Designing a minibinder for a bacterial response regulatory domain

The target is a response regulatory domain-containing protein from Bacteria.

Target sequence: MHEKKRIDKMKEKILVVEDEWIIANDIKDSLADMGYRVTAIASSGEDALAKVEEEPPDLVLMDIVLKGEMTGIATAQAIRARRDIPVIFLTAYDNQYMVDQAKKIDSSGYLLKPFKDRELHIAIDMALHKKQQSGS

Starting binder sequence: SREERERLAKELAREAREERREVFEKMTPEGKKFMEKYIKRLIKLKTVEEVDKLEEEFKKEAKEHPNYLTPDQFYKQVKQFEIKKIVILLLA

Predicted structure:
């Protein structure tokens, strides 16, 4: 009997939506170190929607400001209209208007850039735990 | 030991990522593009010699375009090359 583990398939799956490659790549490496599996990096709202359908994640990290026609807020709304997937927004301090818009969505939280790996880990854990609690 | 070197390398990589995120947020769009160009190449390198050559190229281009990075940002980017070399040596 083989004792091979399908550990990668059992890891909690994260979609990273970020159009700045350095930030996206650094988040991916940080998430891997934390034991999460990154299903994809999407650089636009449209790409994010496609990635969600290709392999539904357990959580989405969403830059609130994205290049292209879809904002991070609009993208999160579109994702949540079809799937009960928690979304954590990544935001800069000086984006208060966008933060206020994000509060109108039932998001699972936000992280202020620049953030530490510990802060990222805690936010994800809380969002996944919060979904478990609500049951709705 | 090998386990200790791997743990230290992982810790250094984490610190480098966290500092990179802090610095990147303060950069102009031109600085961000310049930094991205060199970080993309840096992460693929496997030897100290390769890193030294890339660092010299970085310094030359930064000198030719003093508006890309502030002196503090330049110093912190040079530190990224230093950290990469240490990680290579720890994992050798």
């Amino acid at each position: 009997m083989h004792e091979k583990k399908r550990i990668d398939k059992m890891k909690e799956k994260i979609l990273v939506v970020e159009d700045e490659w350095i930030i996206a790549n650094d988040i991916k490496d940080s998430l891997a170190d934390m034991g999460y599996r990154v299903t994809a990096i999407a650089s636009s709202g449209e790409d994010a929607l496609a990635k969600v359908e290709e392999e539904p994640p357990d959580l989405v990290l969403m830059d609130i400001v994205l290049k292209g026609e879809m904002t991070g807020i609009a993208t999160a709304q579109a994702i949540r209209a079809r799937r009960d997937i928690p979304v954590i927004f990544l935001t800069a301090y000086d984006n208060q208007y966008m933060v206020d818009q994000a509060k109108k969505i039932d998001s699972s939280g936000y992280l202020l850039k620049p953030f530490k790996d510990r802060e990222l880990h805690i936010a994800i854990d809380m969002a996944l735990h919060k979904k478990q609690q609500s049951g709705s | 030991s090998r386990e200790e070197r791997e743990r230290l390398a992982k810790e250094l990589a984490r610190e480098a990522r966290e500092e990179r995120r802090e610095v990147f947020e303060k950069m102009t769009p031109e600085g961000k593009k310049f930094m991205e160009k060199y970080i993309k190449r840096l992460i693929k390198l496997k030897t100290v010699e390769e890193v030294d050559k890339l660092e010299e190229e970085f310094k030359k281009e930064a000198k030719e375009h003093p508006n890309y990075l502030t002196p503090d940002q330049f110093y912190k980017q040079v530190k990224q090359f230093e950290i990469k070399k240490i990680v290579i040596l720890l994992l050798a």

All structures here are predictions, and each effect on binding is computed from the modelled interface rather than measured.

Problem 1. The starting binder is the running best. What do the swaps R17K and E18K in its helix 1 and K40I in helix 2 do?

Solution. Predicted affinity is much lower. Binder R17 originally forms salt bridges to target D33 and D117, binder E18 hydrogen-bonds to the backbone of target D117, and binder K40 rests against target W21. The variant cannot be placed reliably, so its contacts are unknown. Lysine keeps arginine's charge but may lack the reach to span those acids.

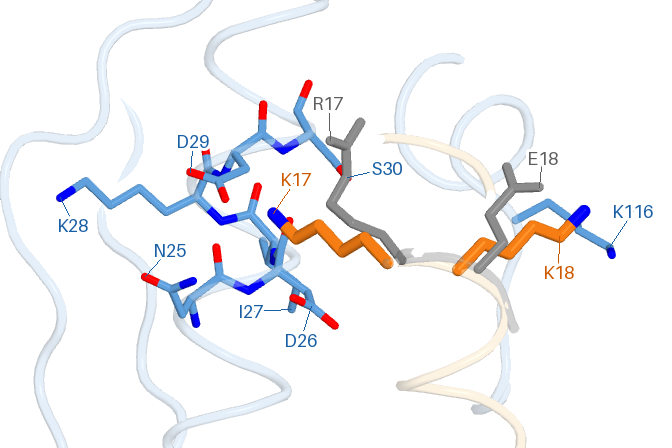
R17K and E18K overlaid on the earlier pose, with old side chains gray, new ones orange and target residues, including D26, D29, S30 and K116, blue. Only one of the repeated predictions is pictured each time, with dashes for its possible hydrogen bonds; the discussion ignores those that don't recur across predictions.

Problem 2. How does the binder fare with K32H and I39T, both in helix 2?

Solution. The pair is computed to be unfavorable. Binder K32 only grazes target E20, while binder I39 lies against target I22. A smaller, more polar threonine may cover that hydrophobic side chain poorly, though the new pose is too uncertain to confirm this.

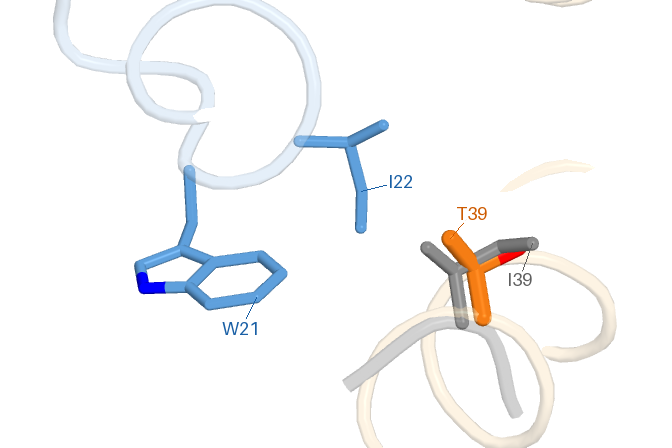
I39T beside target W21 and I22.

Problem 3. What follows from E25P in helix 1 with Q73E in helix 4?

Solution. Predicted affinity falls sharply, and no dependable pose emerges. Binder E25 makes a salt bridge with target K113, whereas binder Q73 has no consistent partner on the target. Proline removes the charge at position 25 and may also distort the helix.

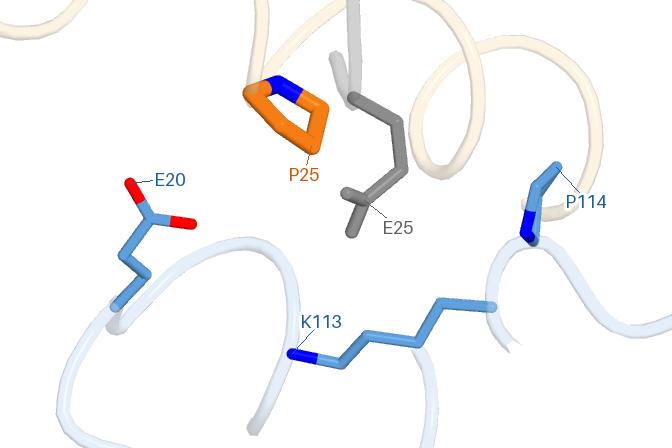
E25P near target E20, K113 and P114.

Problem 4. Helix 1 receives K10I, R17K and F24R. What is the result?

Solution. The set is computed to be strongly unfavorable. In the running best, binder K10 touches target D33, and binder F24 covers target E20, I22 and I23. The new contacts are unresolved, but a charge facing those isoleucines could be costly, as could disturbing the salt bridges of binder R17.

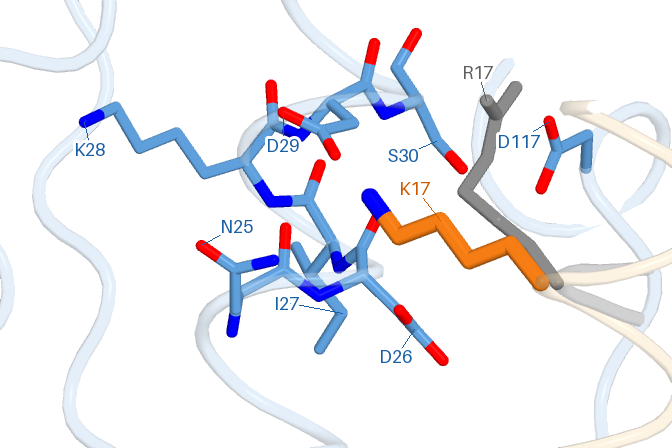
R17K overlaid on the earlier pose, near target D26, D29, S30 and D117.

Problem 5. What happens with V23I in helix 1, F34L in helix 2 and Q77I in helix 4?

Solution. Predicted affinity is higher, and all three swaps enter the running best. None of these positions touches the target consistently before or after, and elsewhere binder R20 loses its contact with target I22. The contacts do not explain the gain; altered packing within the binder is one possibility.

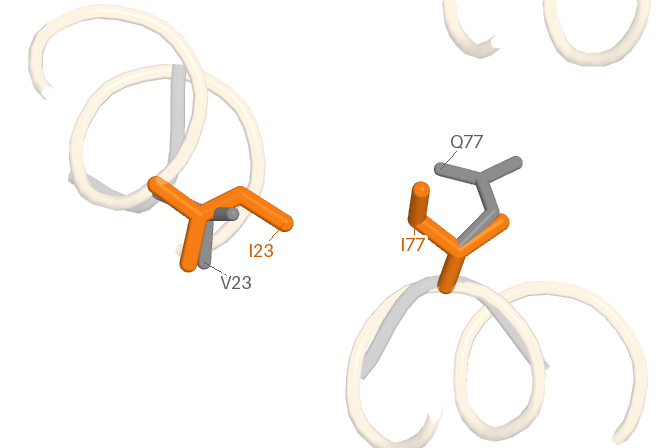
V23I and Q77I, with no target residue near enough to draw.

Problem 6. How do R17Y, R20A, R21G and E22I, all in helix 1, compare with the new running best?

Solution. They give far lower predicted affinity and no trustworthy pose. Binder R17, R20 and R21 between them form salt bridges to target D26, D33 and D117, and binder E22 leans on target P114. Removing so much positive charge probably leaves the acidic patch unmatched, and glycine may loosen the helix.

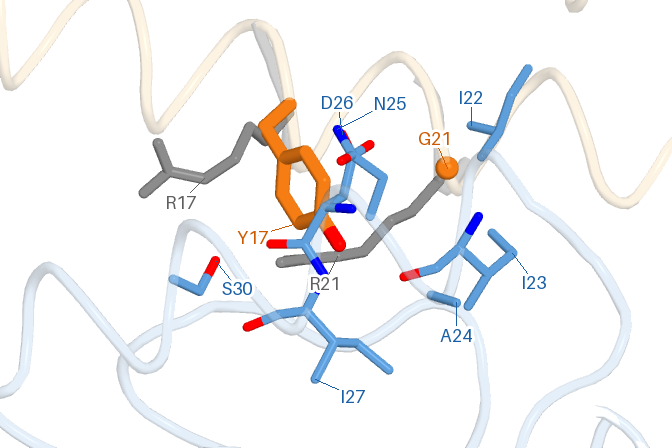
R21G and R17Y overlaid on the earlier pose, near target I22, I23, D26 and S30.

Problem 7. This trial combines R17M, E18A and E25S in helix 1 with E36V in helix 2. Which way does it go?

Solution. Predicted affinity drops steeply, leaving the binder's placement uncertain. Methionine is long but cannot reproduce the salt bridges of binder R17. The other swaps shorten side chains that meet target K116, K113, W21 and I22, so the loss may have several sources.

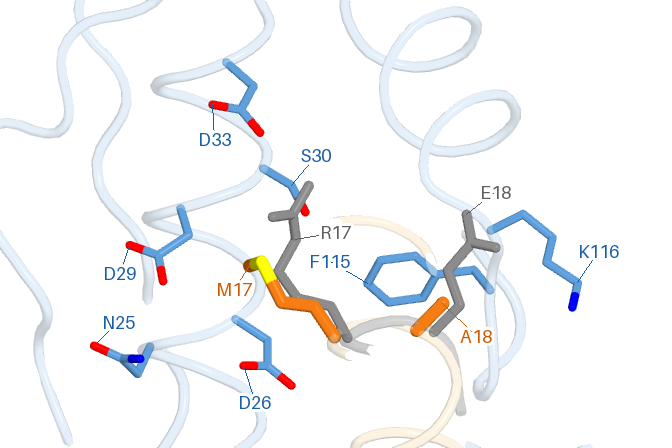
R17M and E18A overlaid on the earlier pose, near target D26, S30, D33 and K116.

Problem 8. What is the effect of R17K and E25M in helix 1 with K32R and I43V in helix 2?

Solution. The combination is computed to be very unfavorable, with no reliable pose. Beforehand, binder E25 meets target K113 and binder I43 meets target W21, which a shorter valine might not reach. R17K again accompanies a large loss, suggesting that charge alone is insufficient there, although the swap is not isolated.

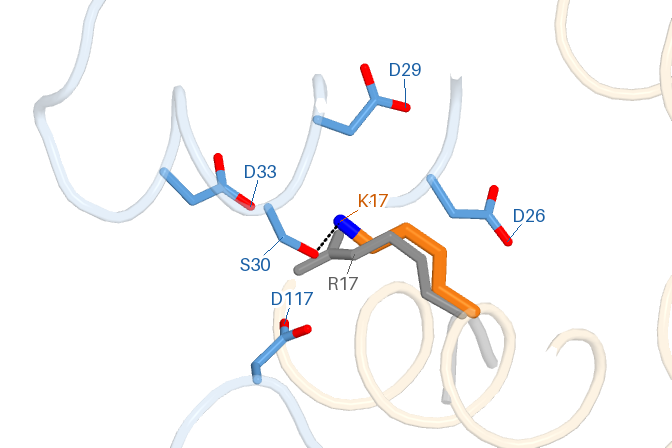
R17K among target D26, D29, S30, D33 and D117.

Problem 9. Suppose helix 1 takes E22M and F24M, and helix 2 takes E36L. What changes?

Solution. Predicted affinity is much lower. The original side chains lie against target P114 and the stretch from target E20 to I23. The replacements are all hydrophobic, yet the binder finds no clear position. Shape may matter, since flexible methionine lacks the flat ring of binder F24.

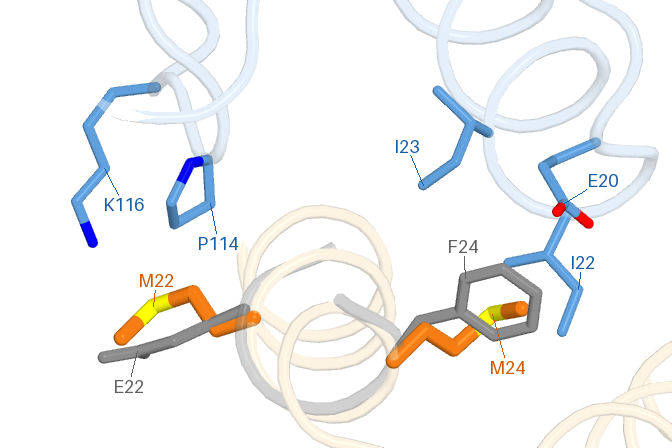
F24M and E22M overlaid on the earlier pose, near target I22, I23 and P114.

Problem 10. What comes of E18V and E22P in helix 1 plus K32T and I43V in helix 2?

Solution. A large fall in predicted affinity follows, and the new contacts cannot be read. Valine's side chain cannot hydrogen-bond to the backbone of target D117 in place of binder E18. Proline at binder position 22, which faces target P114, may also bend the helix.

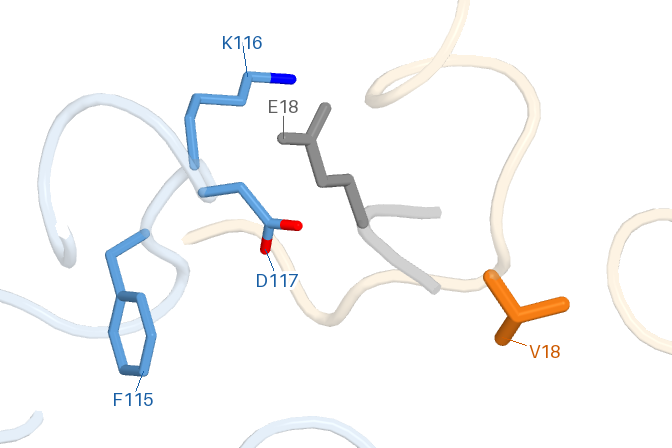
E18V overlaid on the earlier pose, beside target F115, K116 and D117.

Problem 11. How does the running best respond to E18A in helix 1 with E36D and I43P in helix 2?

Solution. These swaps are computed to be highly unfavorable, and the pose becomes doubtful. Binder E36 and I43 both contact target W21, so shortening one and putting a helix breaker at the other plausibly disturbs that patch. Alanine also gives up the hydrogen-bonding group of binder E18.

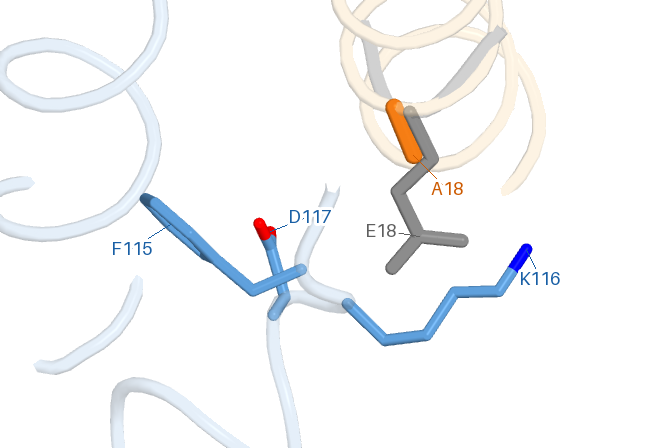
E18A overlaid on the earlier pose, beside target F115, K116 and D117.

Problem 12. What do E36K and I43G do in helix 2?

Solution. They lower predicted affinity greatly. Binder E36 had rested against target W21 and I22, and binder I43 against the same tryptophan. Glycine offers no side chain to pack, and lysine reverses a charge. Either could explain why no convincing pose remains even with helix 1 unchanged.

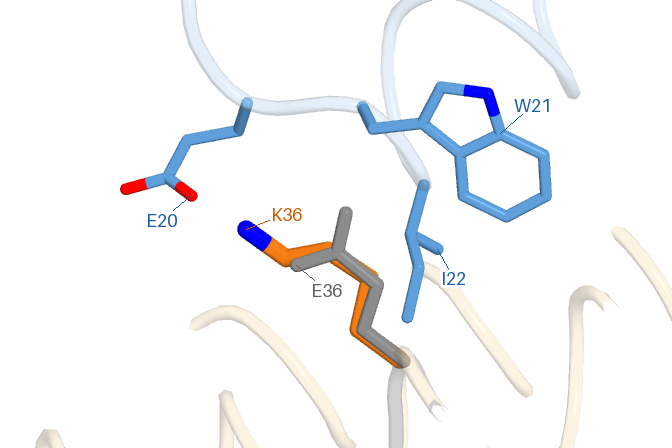
E36K near target E20, W21 and I22.

Problem 13. Consider R14H and E22I in helix 1 with K40S in helix 2. What is the outcome?

Solution. Predicted affinity is far lower, and the placement is unreliable. Binder R14, E22 and K40 had touched target D117, P114 and W21, respectively. A shorter, mostly neutral histidine probably complements the aspartate less well, and serine has little surface to lay against tryptophan.

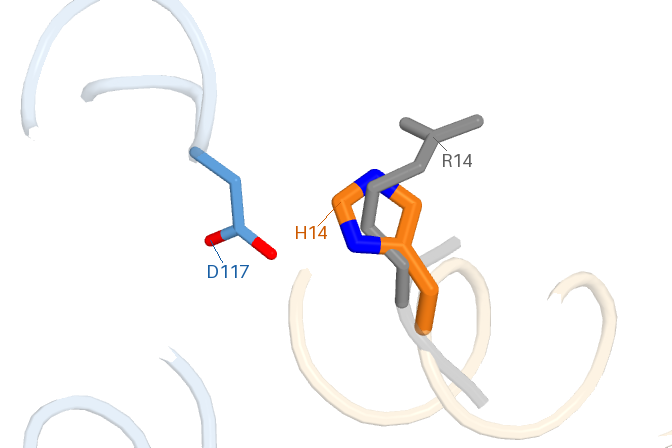
R14H beside target D117.

Problem 14. What results from E25S in helix 1, I43P in helix 2, and Q73E and L90E in helix 4?

Solution. The variant is computed to be strongly unfavorable and has no settled pose. Neither helix 4 position holds a regular target contact in the running best. Suspicion therefore falls on the swaps facing target K113 and W21, though a charge at binder position 90 could also upset the fold.

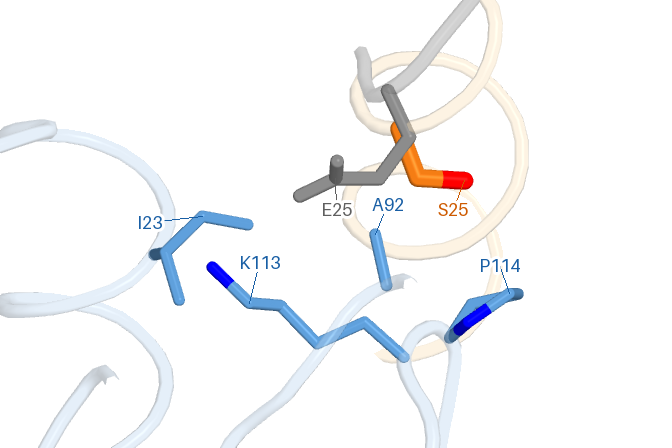
E25S near target I23, A92, K113 and P114.

Problem 15. How do R14K, E18Y and F24W in helix 1 and K40F in helix 2 fare?

Solution. Predicted affinity ends up much lower. The old residues meet target K116, D117 and the surface from target E20 to I23. Bulkier aromatic side chains may crowd these sites, but the modelled complex is too uncertain to show a particular clash.

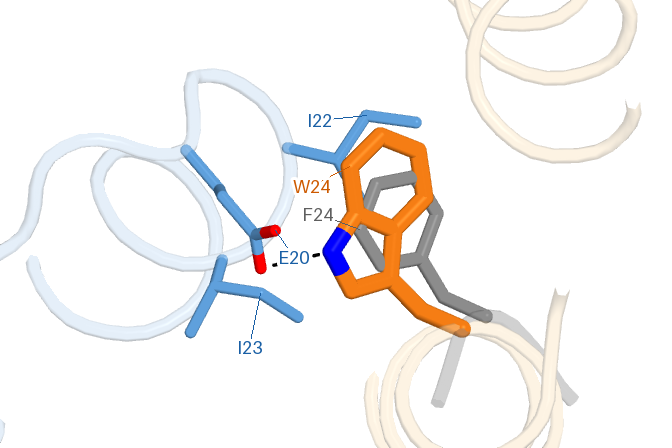
F24W beside target E20, I22 and I23.

Problem 16. What happens with A13K in helix 1 and Y68I in a binder loop?

Solution. The pair is computed to be favorable and joins the running best. Neither the old nor the new side chains keep any contact with the target, so contacts leave the gain unexplained. Extra positive charge on helix 1 might suit the acidic target surface at a distance, but the loop swap could equally be responsible.

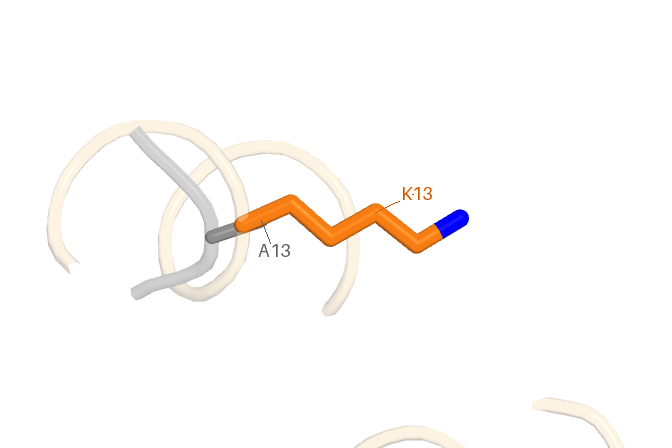
A13K, with no target residue within drawing distance.

Problem 17. Helix 1 now takes R14K, E18D and R20H. How does this compare?

Solution. Predicted affinity is sharply lower, with no credible pose. Binder R14 and E18 engage target D117, and binder R20 forms a salt bridge to target D26. Every replacement is shorter, and histidine largely drops the charge, so lost reach and lost attraction are both plausible causes.

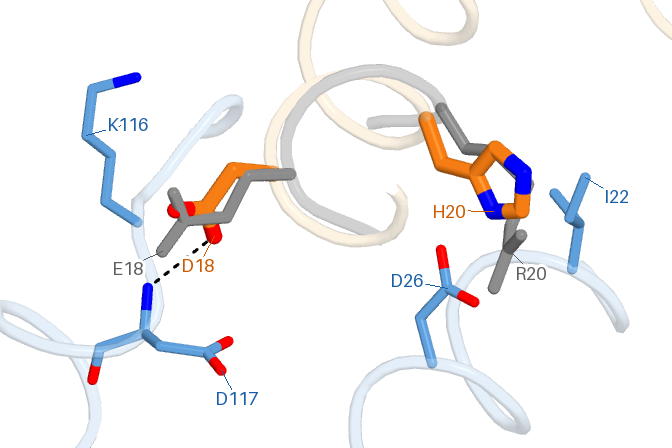
E18D and R20H near target I22, D26, K116 and D117.

Problem 18. What is the effect of R21H, F24R and E25D in helix 1 with I39L in helix 2?

Solution. Together they are computed to be very unfavorable. Binder R21 had reached target F115 and D117, binder E25 had met target K113, and binder I39 had only brushed target W21. F24R again replaces the ring covering target I22 and I23 with a charge, a possible cause, but the new contacts are unknown and no swap can be singled out.

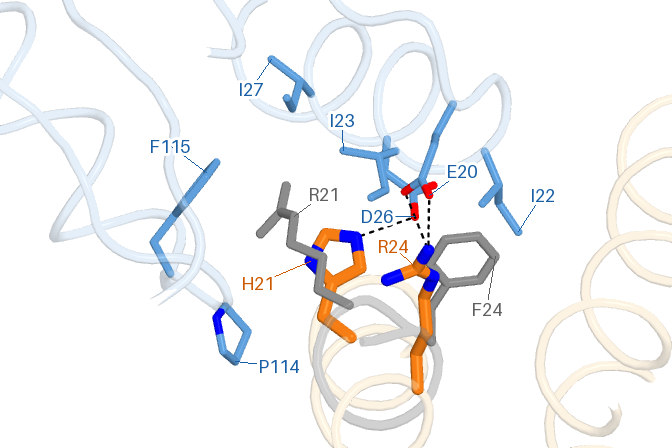
R21H and F24R near target I22, I23, D26, P114 and F115.

Problem 19. What follows from R21H in helix 1, K44L in helix 2, L69K in a loop and Q73E in helix 4?

Solution. Predicted affinity rises, making this the running best. Binder R21 had a salt bridge to target D117 and hydrogen bonds to target S30 and the backbones of target D26 and F115. Binder H21 gives these up, stays against target I23 and F115, and adds packing with target K113 and P114. Its compact ring may suit this partly hydrophobic site.

The other swapped positions make no lasting target contact before or after, but may still contribute. R21H and Q73E also appear in earlier losing trials, so a group's loss need not condemn each member.

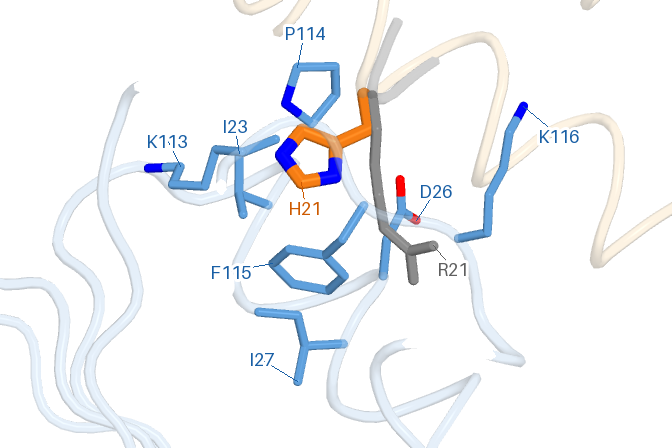
R21H among target I23, D26, K113, P114 and F115.

The overall best design comes from trial 19 and carries A13K, R21H, V23I, F34L, K44L, Y68I, L69K, Q73E and Q77I. Its predicted affinity is far higher than that of the starting binder, and its interface is modelled with confidence.

Final binder sequence: SREERERLAKELKREAREERHEIFEKMTPEGKKLMEKYIKRLILLKTVEEVDKLEEEFKKEAKEHPNIKTPDEFYKIVKQFEIKKIVILLLA

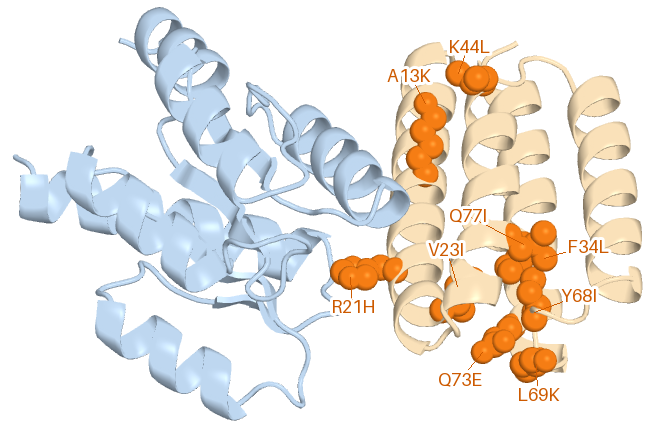
The whole final complex, with the target pale blue, the binder pale orange and side chains that differ from the start as orange spheres.

The predictions favor a binder whose helix 1 presents long, positive side chains to target D26, D29, D33 and D117. Binder R17 is central, supported by K10, R14 and R20. They also favor glutamates at binder positions 18, 22 and 25, where the first hydrogen-bonds to the backbone of target D117 despite the nearby like charge, and the others pair with target K116 and K113. Binder position 21 accepts arginine or a closely packed histidine.

Over target W21, I22 and I23, the predictions favor the ring of binder F24, the hydrophobic side chains of binder M35, I39 and I43, and the long side chains of binder E36 and K40. They argue against replacing binder R17 or F24, shortening the other charged contacts, or putting proline or glycine into the contacting helices, although every such lesson comes from grouped swaps. The favorable trials keep nearly all the contacting residues and make most of their changes away from the target.